# Fitting a minibinder to a Roadblock/LAMTOR2 domain

How do you cover a greasy helix and also satisfy the backbone hydrogen bonds of an exposed strand beside it? That was the problem posed by this Roadblock/LAMTOR2 domain-containing protein from Thiobacillus sp. 65-1402. All structures and outcomes here were computed, and none was tested at the bench.

The target: MSRTSELVKLPGTVAAGLFSRKGFLEEFEGTLNQAEAAEMANLCAAITLTMEMQGRLLGRLADQAGWDGCYGWVTWGPEMSIVAIHDSLCVVQGGQVSFNQVVGAMTASAGTEPIKPGGEGEPNADLG

The 91-residue starting minibinder: MSRRRRRRRAIPEQELRELRVRLEIDRAQLNGLLGSSDEGLPPLFDEPDAEDYVDLDPKRPIRFFIPRKLRDEYIRLMREVQRLLAEELEQ

This is the structural model for those sequences.
């Protein structure tokens, strides 16, 4: 059973996939063609790296662990939207989807907790 | 007399410049792939515990998720970084 197969069944989802940090498409299901899927994977990896850079900068200003509790992003286009959580992506039709459902399913499928409160002092977290 | 005015030492100038360049590249790629939209954003999550998010590029909102209890501090810090990026990199 594939995680992308579970995600692509979500209402409003036209495609789902896994991407590497180098921007390669590792899994993909949906109605988008191969070239579109490859561009999506490349773009998702690039945006994720940009968000990590942004979080490192914010972490230096904040003195607190703020960025490392955020592992997903979403962006909108006129026809399609992209949701990325960790190394998973979903392409959904704009305006016809509940982002709560998509994010919840993606988080559960990735096996990561959706939110980590910053209340625990982790002495060996060395971002930074 | 070089620093100690605000938090000049907290953000390296080279990393700020690189971040701005990457955001512009990401924005251009998004516009090419998805098209541009200046319509109102969709509603935030429709659940009471939905997470809020902010990004640094107001022309193409890329939203990412943050813990709710950090939201106010995060928004304030992001506005400060955006101000620094606009002033240091354009002027």
């Amino acid at each position: 059973m594939s995680r992308t197969s579970e995600l692509v069944k979500l209402p409003g989802t036209v495609a789902a996939g896994l991407f590497s940090r180098k921007g390669f498409l590792e899994e993909f299901e949906g109605t988008l063609n191969q070239a579109e899927a490859a561009e999506m994977a490349n773009l998702c990896a690039a945006i994720t790296l940009t968000m990590e850079m942004q979080g490192r900068l914010l972490g230096r200003l904040a003195d607190q662990a703020g960025w490392d509790g955020c592992y997903g992003w979403v962006t909108w286009g006129p026809e399609m939207s992209i949701v990325a959580i960790h190394d998973s992506l979903c392409v959904v039709q704009g305006g016809q989807v509940s982002f709560n459902q998509v994010v919840g399913a993606m988080t559960a499928s990735a096996g990561t907790e959706p939110i980590k409160p910053g209340g625990e002092g982790e002495p060996n977290a060395d971002l930074g | 007399m070089s620093r100690r005015r605000r938090r000049r030492r907290a953000i390296p100038e080279q990393e700020l410049r690189e971040l701005r360049v990457r955001l512009e590249i990401d924005r251009a790629q998004l516009n090419g792939l998805l098209g541009s939209s200046d319509e109102g954003l969709p509603p935030l999550f429709d659940e009471p515990d939905a997470e809020d998010y902010v990004d640094l590029d107001p022309k193409r909102p890329i939203r990412f998720f943050i813990p709710r209890k950090l939201r106010d501090e995060y928004i304030r810090l992001m506005r400060e970084v955006q101000r620094l990026l606009a002033e240091e990199l354009e002027q």

Each round edited the binder's best version so far, the parent sequence, and was compared with it.

## The loops and the first helix

Round 1 introduced L41D and L70F, and predicted affinity rose. The binder's Phe70 lay against target Trp67, where leucine had only grazed target Gln64, while binder Asp41 brushed target Trp76. Covering an aromatic ring may have helped, and both edits were kept.

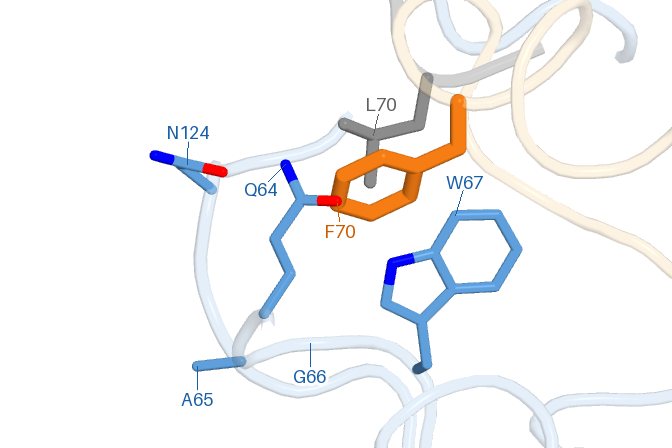
L70F near target Gln64 and Trp67, with the old side chain gray, the new one orange and target residues blue. Only one of the repeated predictions is pictured each time, with dashes for its possible hydrogen bonds; the text follows the consensus of the predictions, so the two can differ.

With P42T and R63G in round 2, computed binding went down sharply, leaving no reliable pose. Both original side chains had rested on target Trp76, and either loss could have mattered.

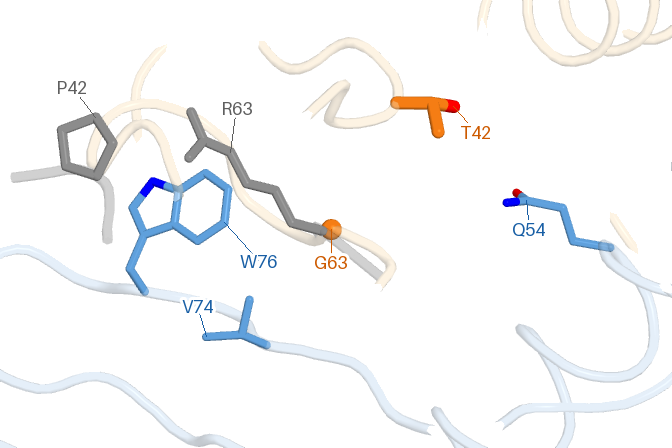
R63G and P42T with target Val74 and Trp76.

Round 3, E15L, D26P and Y53K, was computed to be strongly unfavorable, and the binder's placement became uncertain. Its Glu15 had formed salt bridges with target Arg56 and Arg60, and its Asp26 had hydrogen-bonded to target Thr50. Neither replacement could do that, and proline probably disrupted the helix.

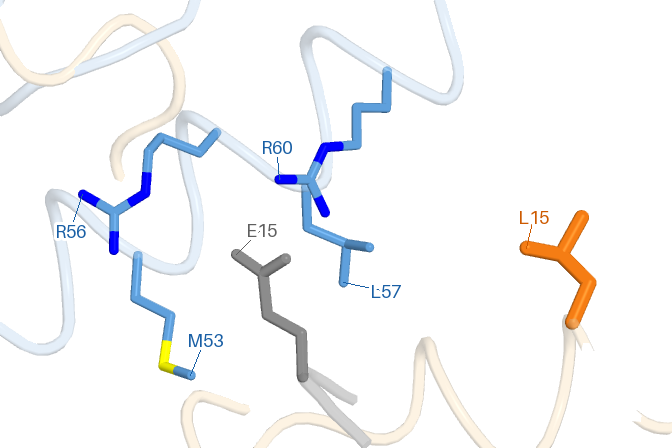
E15L, overlaid on the earlier pose, near target Arg56 and Arg60.

Predicted affinity fell steeply in round 4, with P12K, E15F and E39Y. No convincing complex emerged. The binder's Glu15 had again lost its charge, although removing binder Glu39 from target Pro78 could also have contributed.

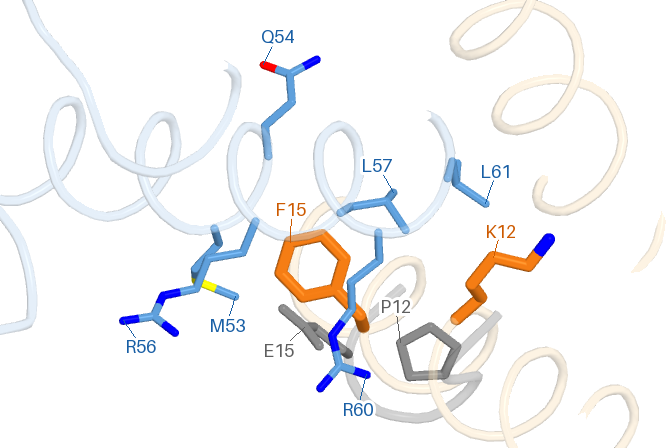
E15F and P12K near target Arg56, Arg60 and Leu61.

Round 5 brought I11V and F70R, and computed binding went up. Binder Val11 still touched target Leu61, and binder Arg70 took over the contact with target Trp67. Arginine can lie well against an aromatic ring, but the unchanged partners left the gain unexplained. Both edits carried forward.

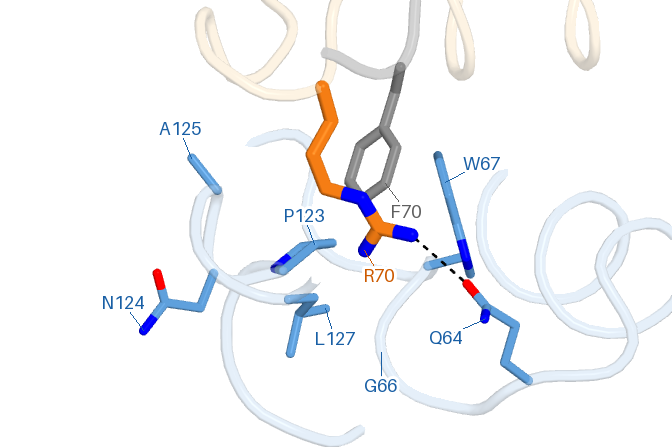
F70R beside target Gly66 and Trp67.

R22F, E51F and Y74F, in round 6, were computed to be highly unfavorable. In the parent sequence, these positions had touched target Met53, hydrogen-bonded to target Tyr71, and covered target Leu58 and Trp67, respectively. Without a dependable pose, no single cause stood out.

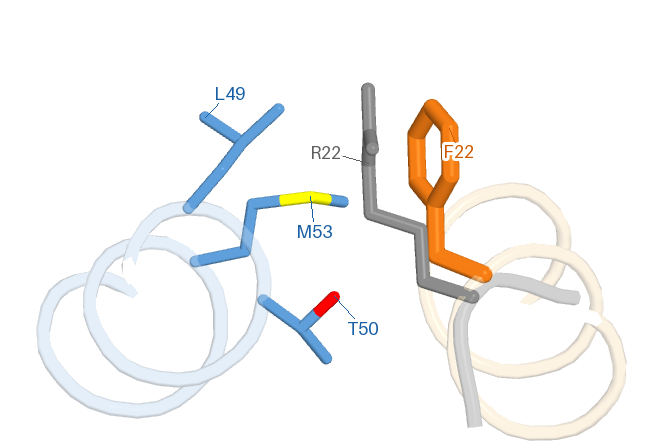
R22F near target Thr50 and Met53.

## The strand edge and its flanking helices

In round 7, Q29R, D52I and F64V made predicted affinity rise. Binder Arg29 kept glutamine's contact with target Leu43 and added a salt bridge to target Glu39 and a hydrogen bond to target Asn42. These plausibly outweighed the packing surrendered by binder Val64, which retained only target Met51. Binder Ile52 found no lasting partner. All three edits stayed.

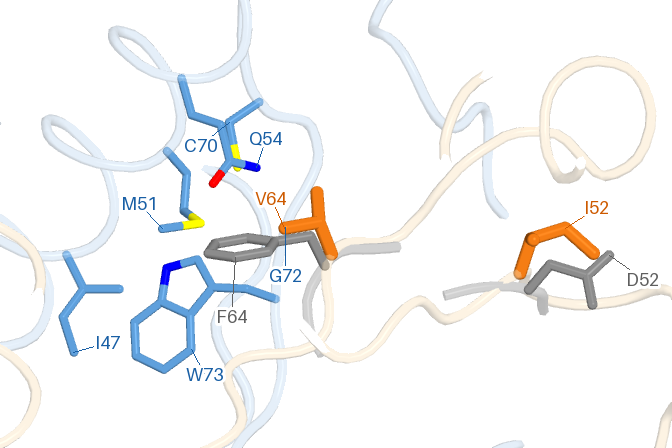
F64V and D52I with target Met51, Gln54 and Trp73.

Computed binding went down with E18R and F65Y in round 8. Binder Arg18 still met target Met53. Binder Tyr65 kept its backbone bond to target Gly72 but lost phenylalanine's contacts with target Trp73, Val74, Val83 and Ile85, suggesting that a hydroxyl suited this oily pocket poorly.

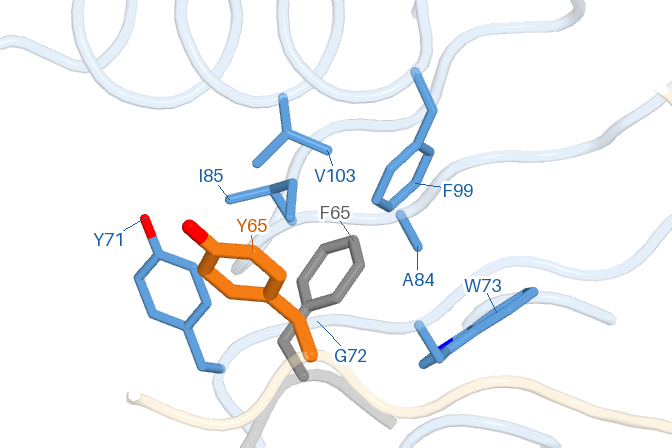
F65Y among target Trp73, Ile85 and Val103.

Round 9 combined E15R, R29L and Y74F, and predicted affinity fell a long way, with no trustworthy pose. The edits removed the groups that had formed salt bridges to target Arg60 and Glu39 and a hydrogen bond to target Gln54. Binder Arg15 may also have repelled target Arg60.

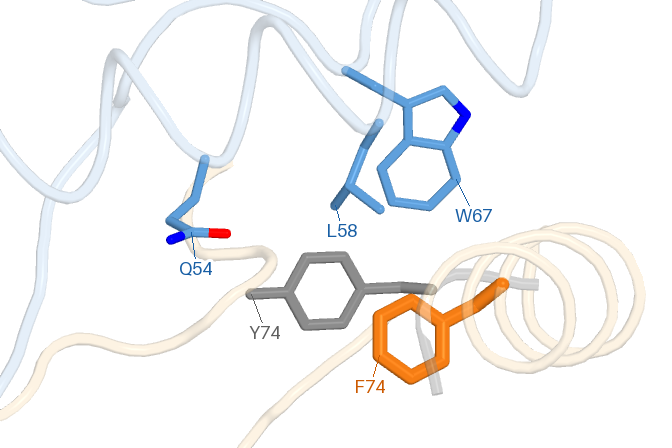
Y74F near target Gln54, Leu58 and Trp67.

Round 10 paired L19G with P67V and was computed to be very unfavorable. The model could not settle on a complex. Binder Leu19 had covered target Met53, Gln54 and Leu57, and binder Pro67 had touched target Pro117. Glycine offered no such cover and perhaps loosened the helix.

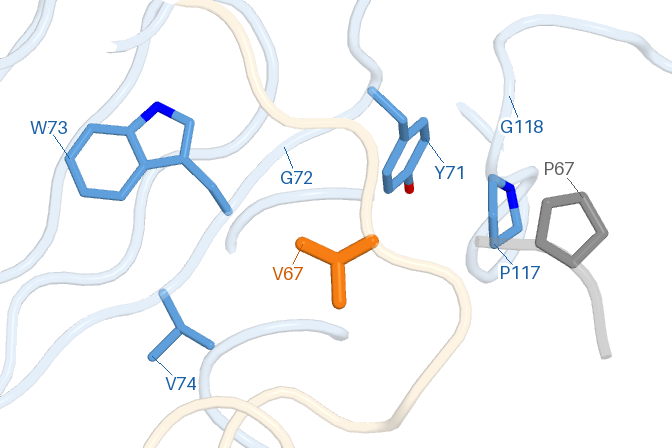
P67V, superimposed on the earlier pose, near target Pro117 and Gly118.

After L19R, R63I and F65Y in round 11, computed binding went far down, again without a credible pose. Charge at the binder's largely nonpolar position 19 was one suspect, and the returning hydroxyl at position 65 another.

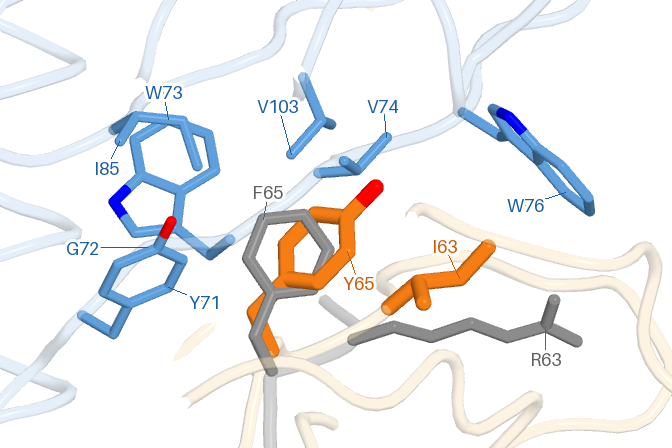
F65Y and R63I along target Gly72, Val74 and Trp76.

R60L and V81I left predicted affinity essentially level in round 12. Binder Ile81 sat more firmly on target Leu58 and Leu61 than valine had, while binder Leu60 gave up hydrogen bonds to target Thr75 and Trp76. The effects may have cancelled, and the parent sequence stood.

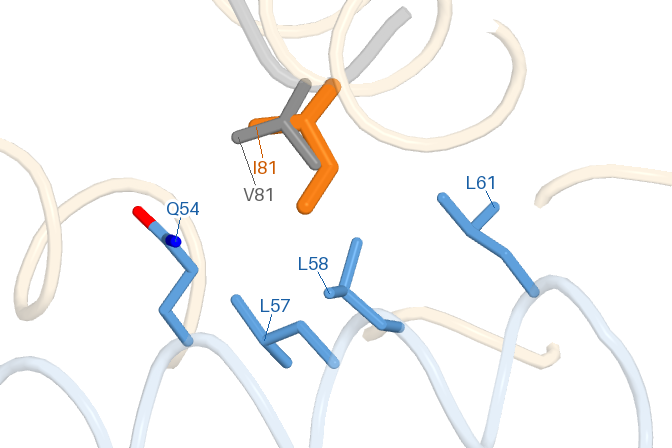
V81I facing target Leu58 and Leu61.

Round 13, F45A and Y74S, sent computed binding down heavily. Binder Phe45 had lain on target Phe99, Asn100 and Val103, whereas alanine shifted to target Gln96 and Val97. Binder Ser74 kept target Trp67 but lost target Leu58 and Gln54. The small replacements apparently could not stand in for the rings.

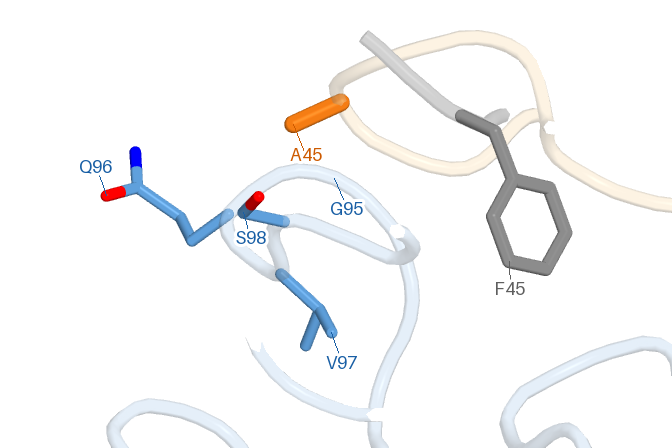
F45A near target Gln96 and Val97, with the old binder laid onto the new pose.

In round 14, A10R, R22L, I62L and R63G were computed to be favorable, and all were adopted. Binder Leu62 added target Thr75 to isoleucine's contacts, perhaps through a better fit, while binder positions 10 and 22 kept their partners. Binder Gly63 lost its contact with target Trp76 but preserved the backbone bond to target Val74. That bond needed no side chain, so P42T now looked the likelier culprit in round 2, though the background had changed.

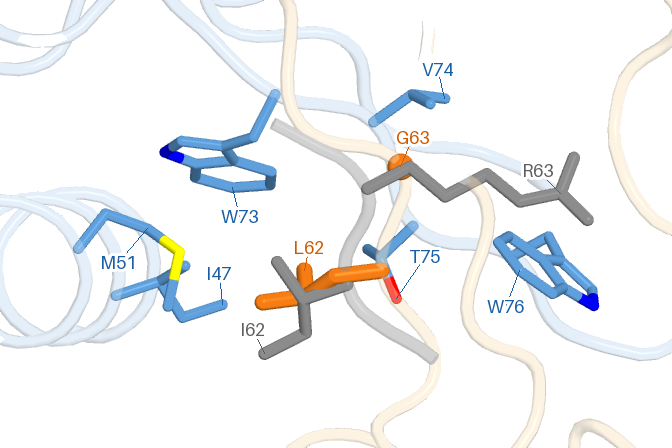
I62L and R63G beside target Trp73, Val74 and Thr75.

Predicted affinity fell in round 15, with L30S, S37P, G63S and K69D. Binder Ser30 hydrogen-bonded to target Thr75 but abandoned leucine's packing on target Leu43 and Ile47, probably a poor exchange. Binder Ser63 kept the strand pairing, and binder positions 37 and 69 made little or no contact, before or after.

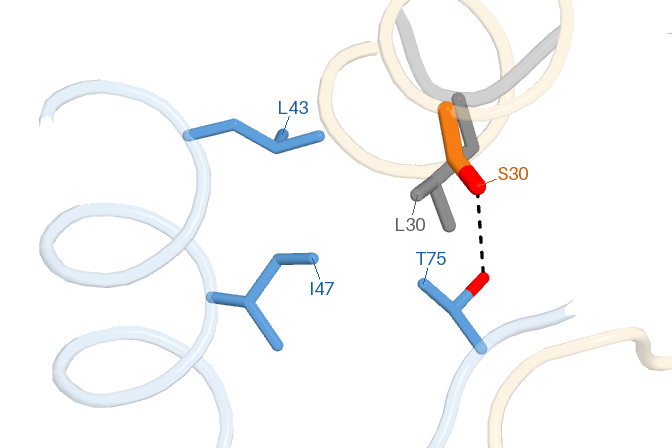
L30S with target Leu43, Ile47 and Thr75.

## The second helix

Round 16 made P61G and V81L, and computed binding went up. Binder Val81 had rested on target Leu57, while leucine also reached target Gln54, Leu58 and Leu61, a likely source of the gain. Binder Gly61 left target Trp76 but kept its backbone bond to target Thr75. The pair entered the parent sequence.

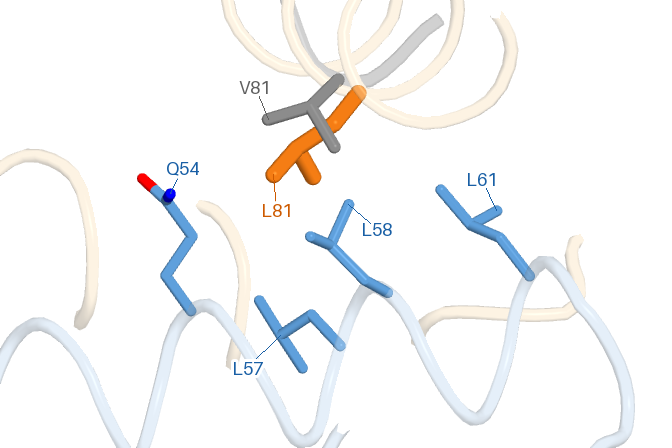
V81L among target Gln54, Leu57, Leu58 and Leu61.

With D26S and L81P in round 17, predicted affinity fell drastically. Binder Ser26 lost the hydrogen bond to target Thr50, and binder Pro81 retained only target Leu61. Proline may also have distorted its helix.

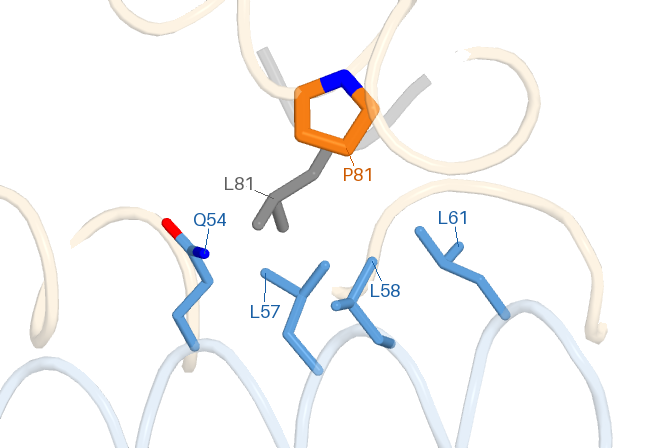
L81P opposite target Leu57, Leu58 and Leu61.

Round 18, L56K, V64T and L77N, was computed to be unfavorable. Binder Lys56 still touched target Trp76, and binder Thr64 remained marginal. Binder Asn77 kept target Ala62 but lost target Leu61 and Trp67, as might be expected of an amide on a greasy surface.

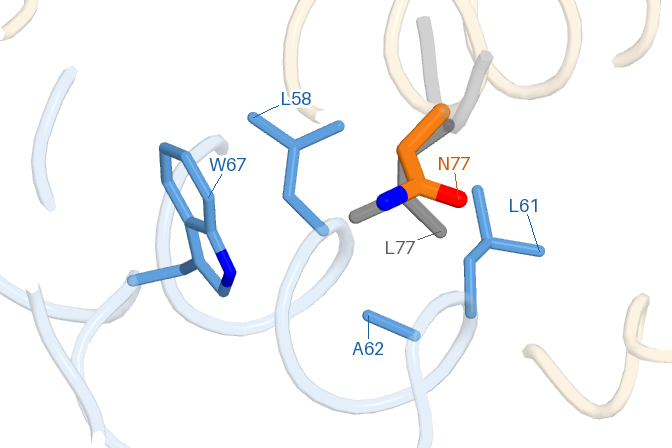
L77N near target Leu61, Ala62 and Trp67.

## The whole interface

The round 16 design was the best overall, with a confidently modelled interface and predicted affinity far above the start.

Its sequence: MSRRRRRRRRVPEQELRELRVLLEIDRARLNGLLGSSDEGDPPLFDEPDAEIYVDLDPKRGLGVFIPRKRRDEYIRLMRELQRLLAEELEQ

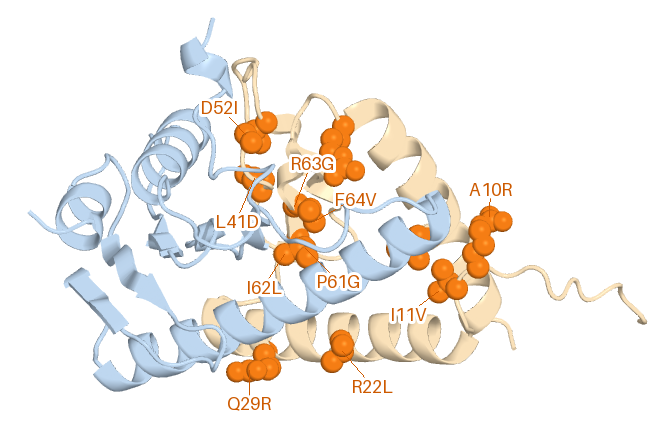
The final complex, with the target pale blue, the binder pale orange and side chains changed from the start as orange spheres.

What did this target want? Because edits came in groups, individual roles remained inferences. The predictions favored leucines at binder positions 19, 30, 77 and 81, covering the target's helical surface from Leu43 to Leu61. They favored aromatic rings too, with binder Phe45 on target Phe99, binder Phe65 by target Val83 and Ile85, and binder Tyr74 on target Leu58 and Trp67. Along the target's strand, binder positions 61, 63 and 65 supplied backbone hydrogen bonds, and glycine sufficed at 61 and 63.

Around that core, the predictions favored matched polar partners: binder Glu15 for target Arg60, binder Asp26 for target Thr50, and binder Arg29 near target Glu39 and Asn42. They disfavored designs that removed those partners, put proline within the binder's helices, or placed polar or tiny side chains at the main hydrophobic contacts.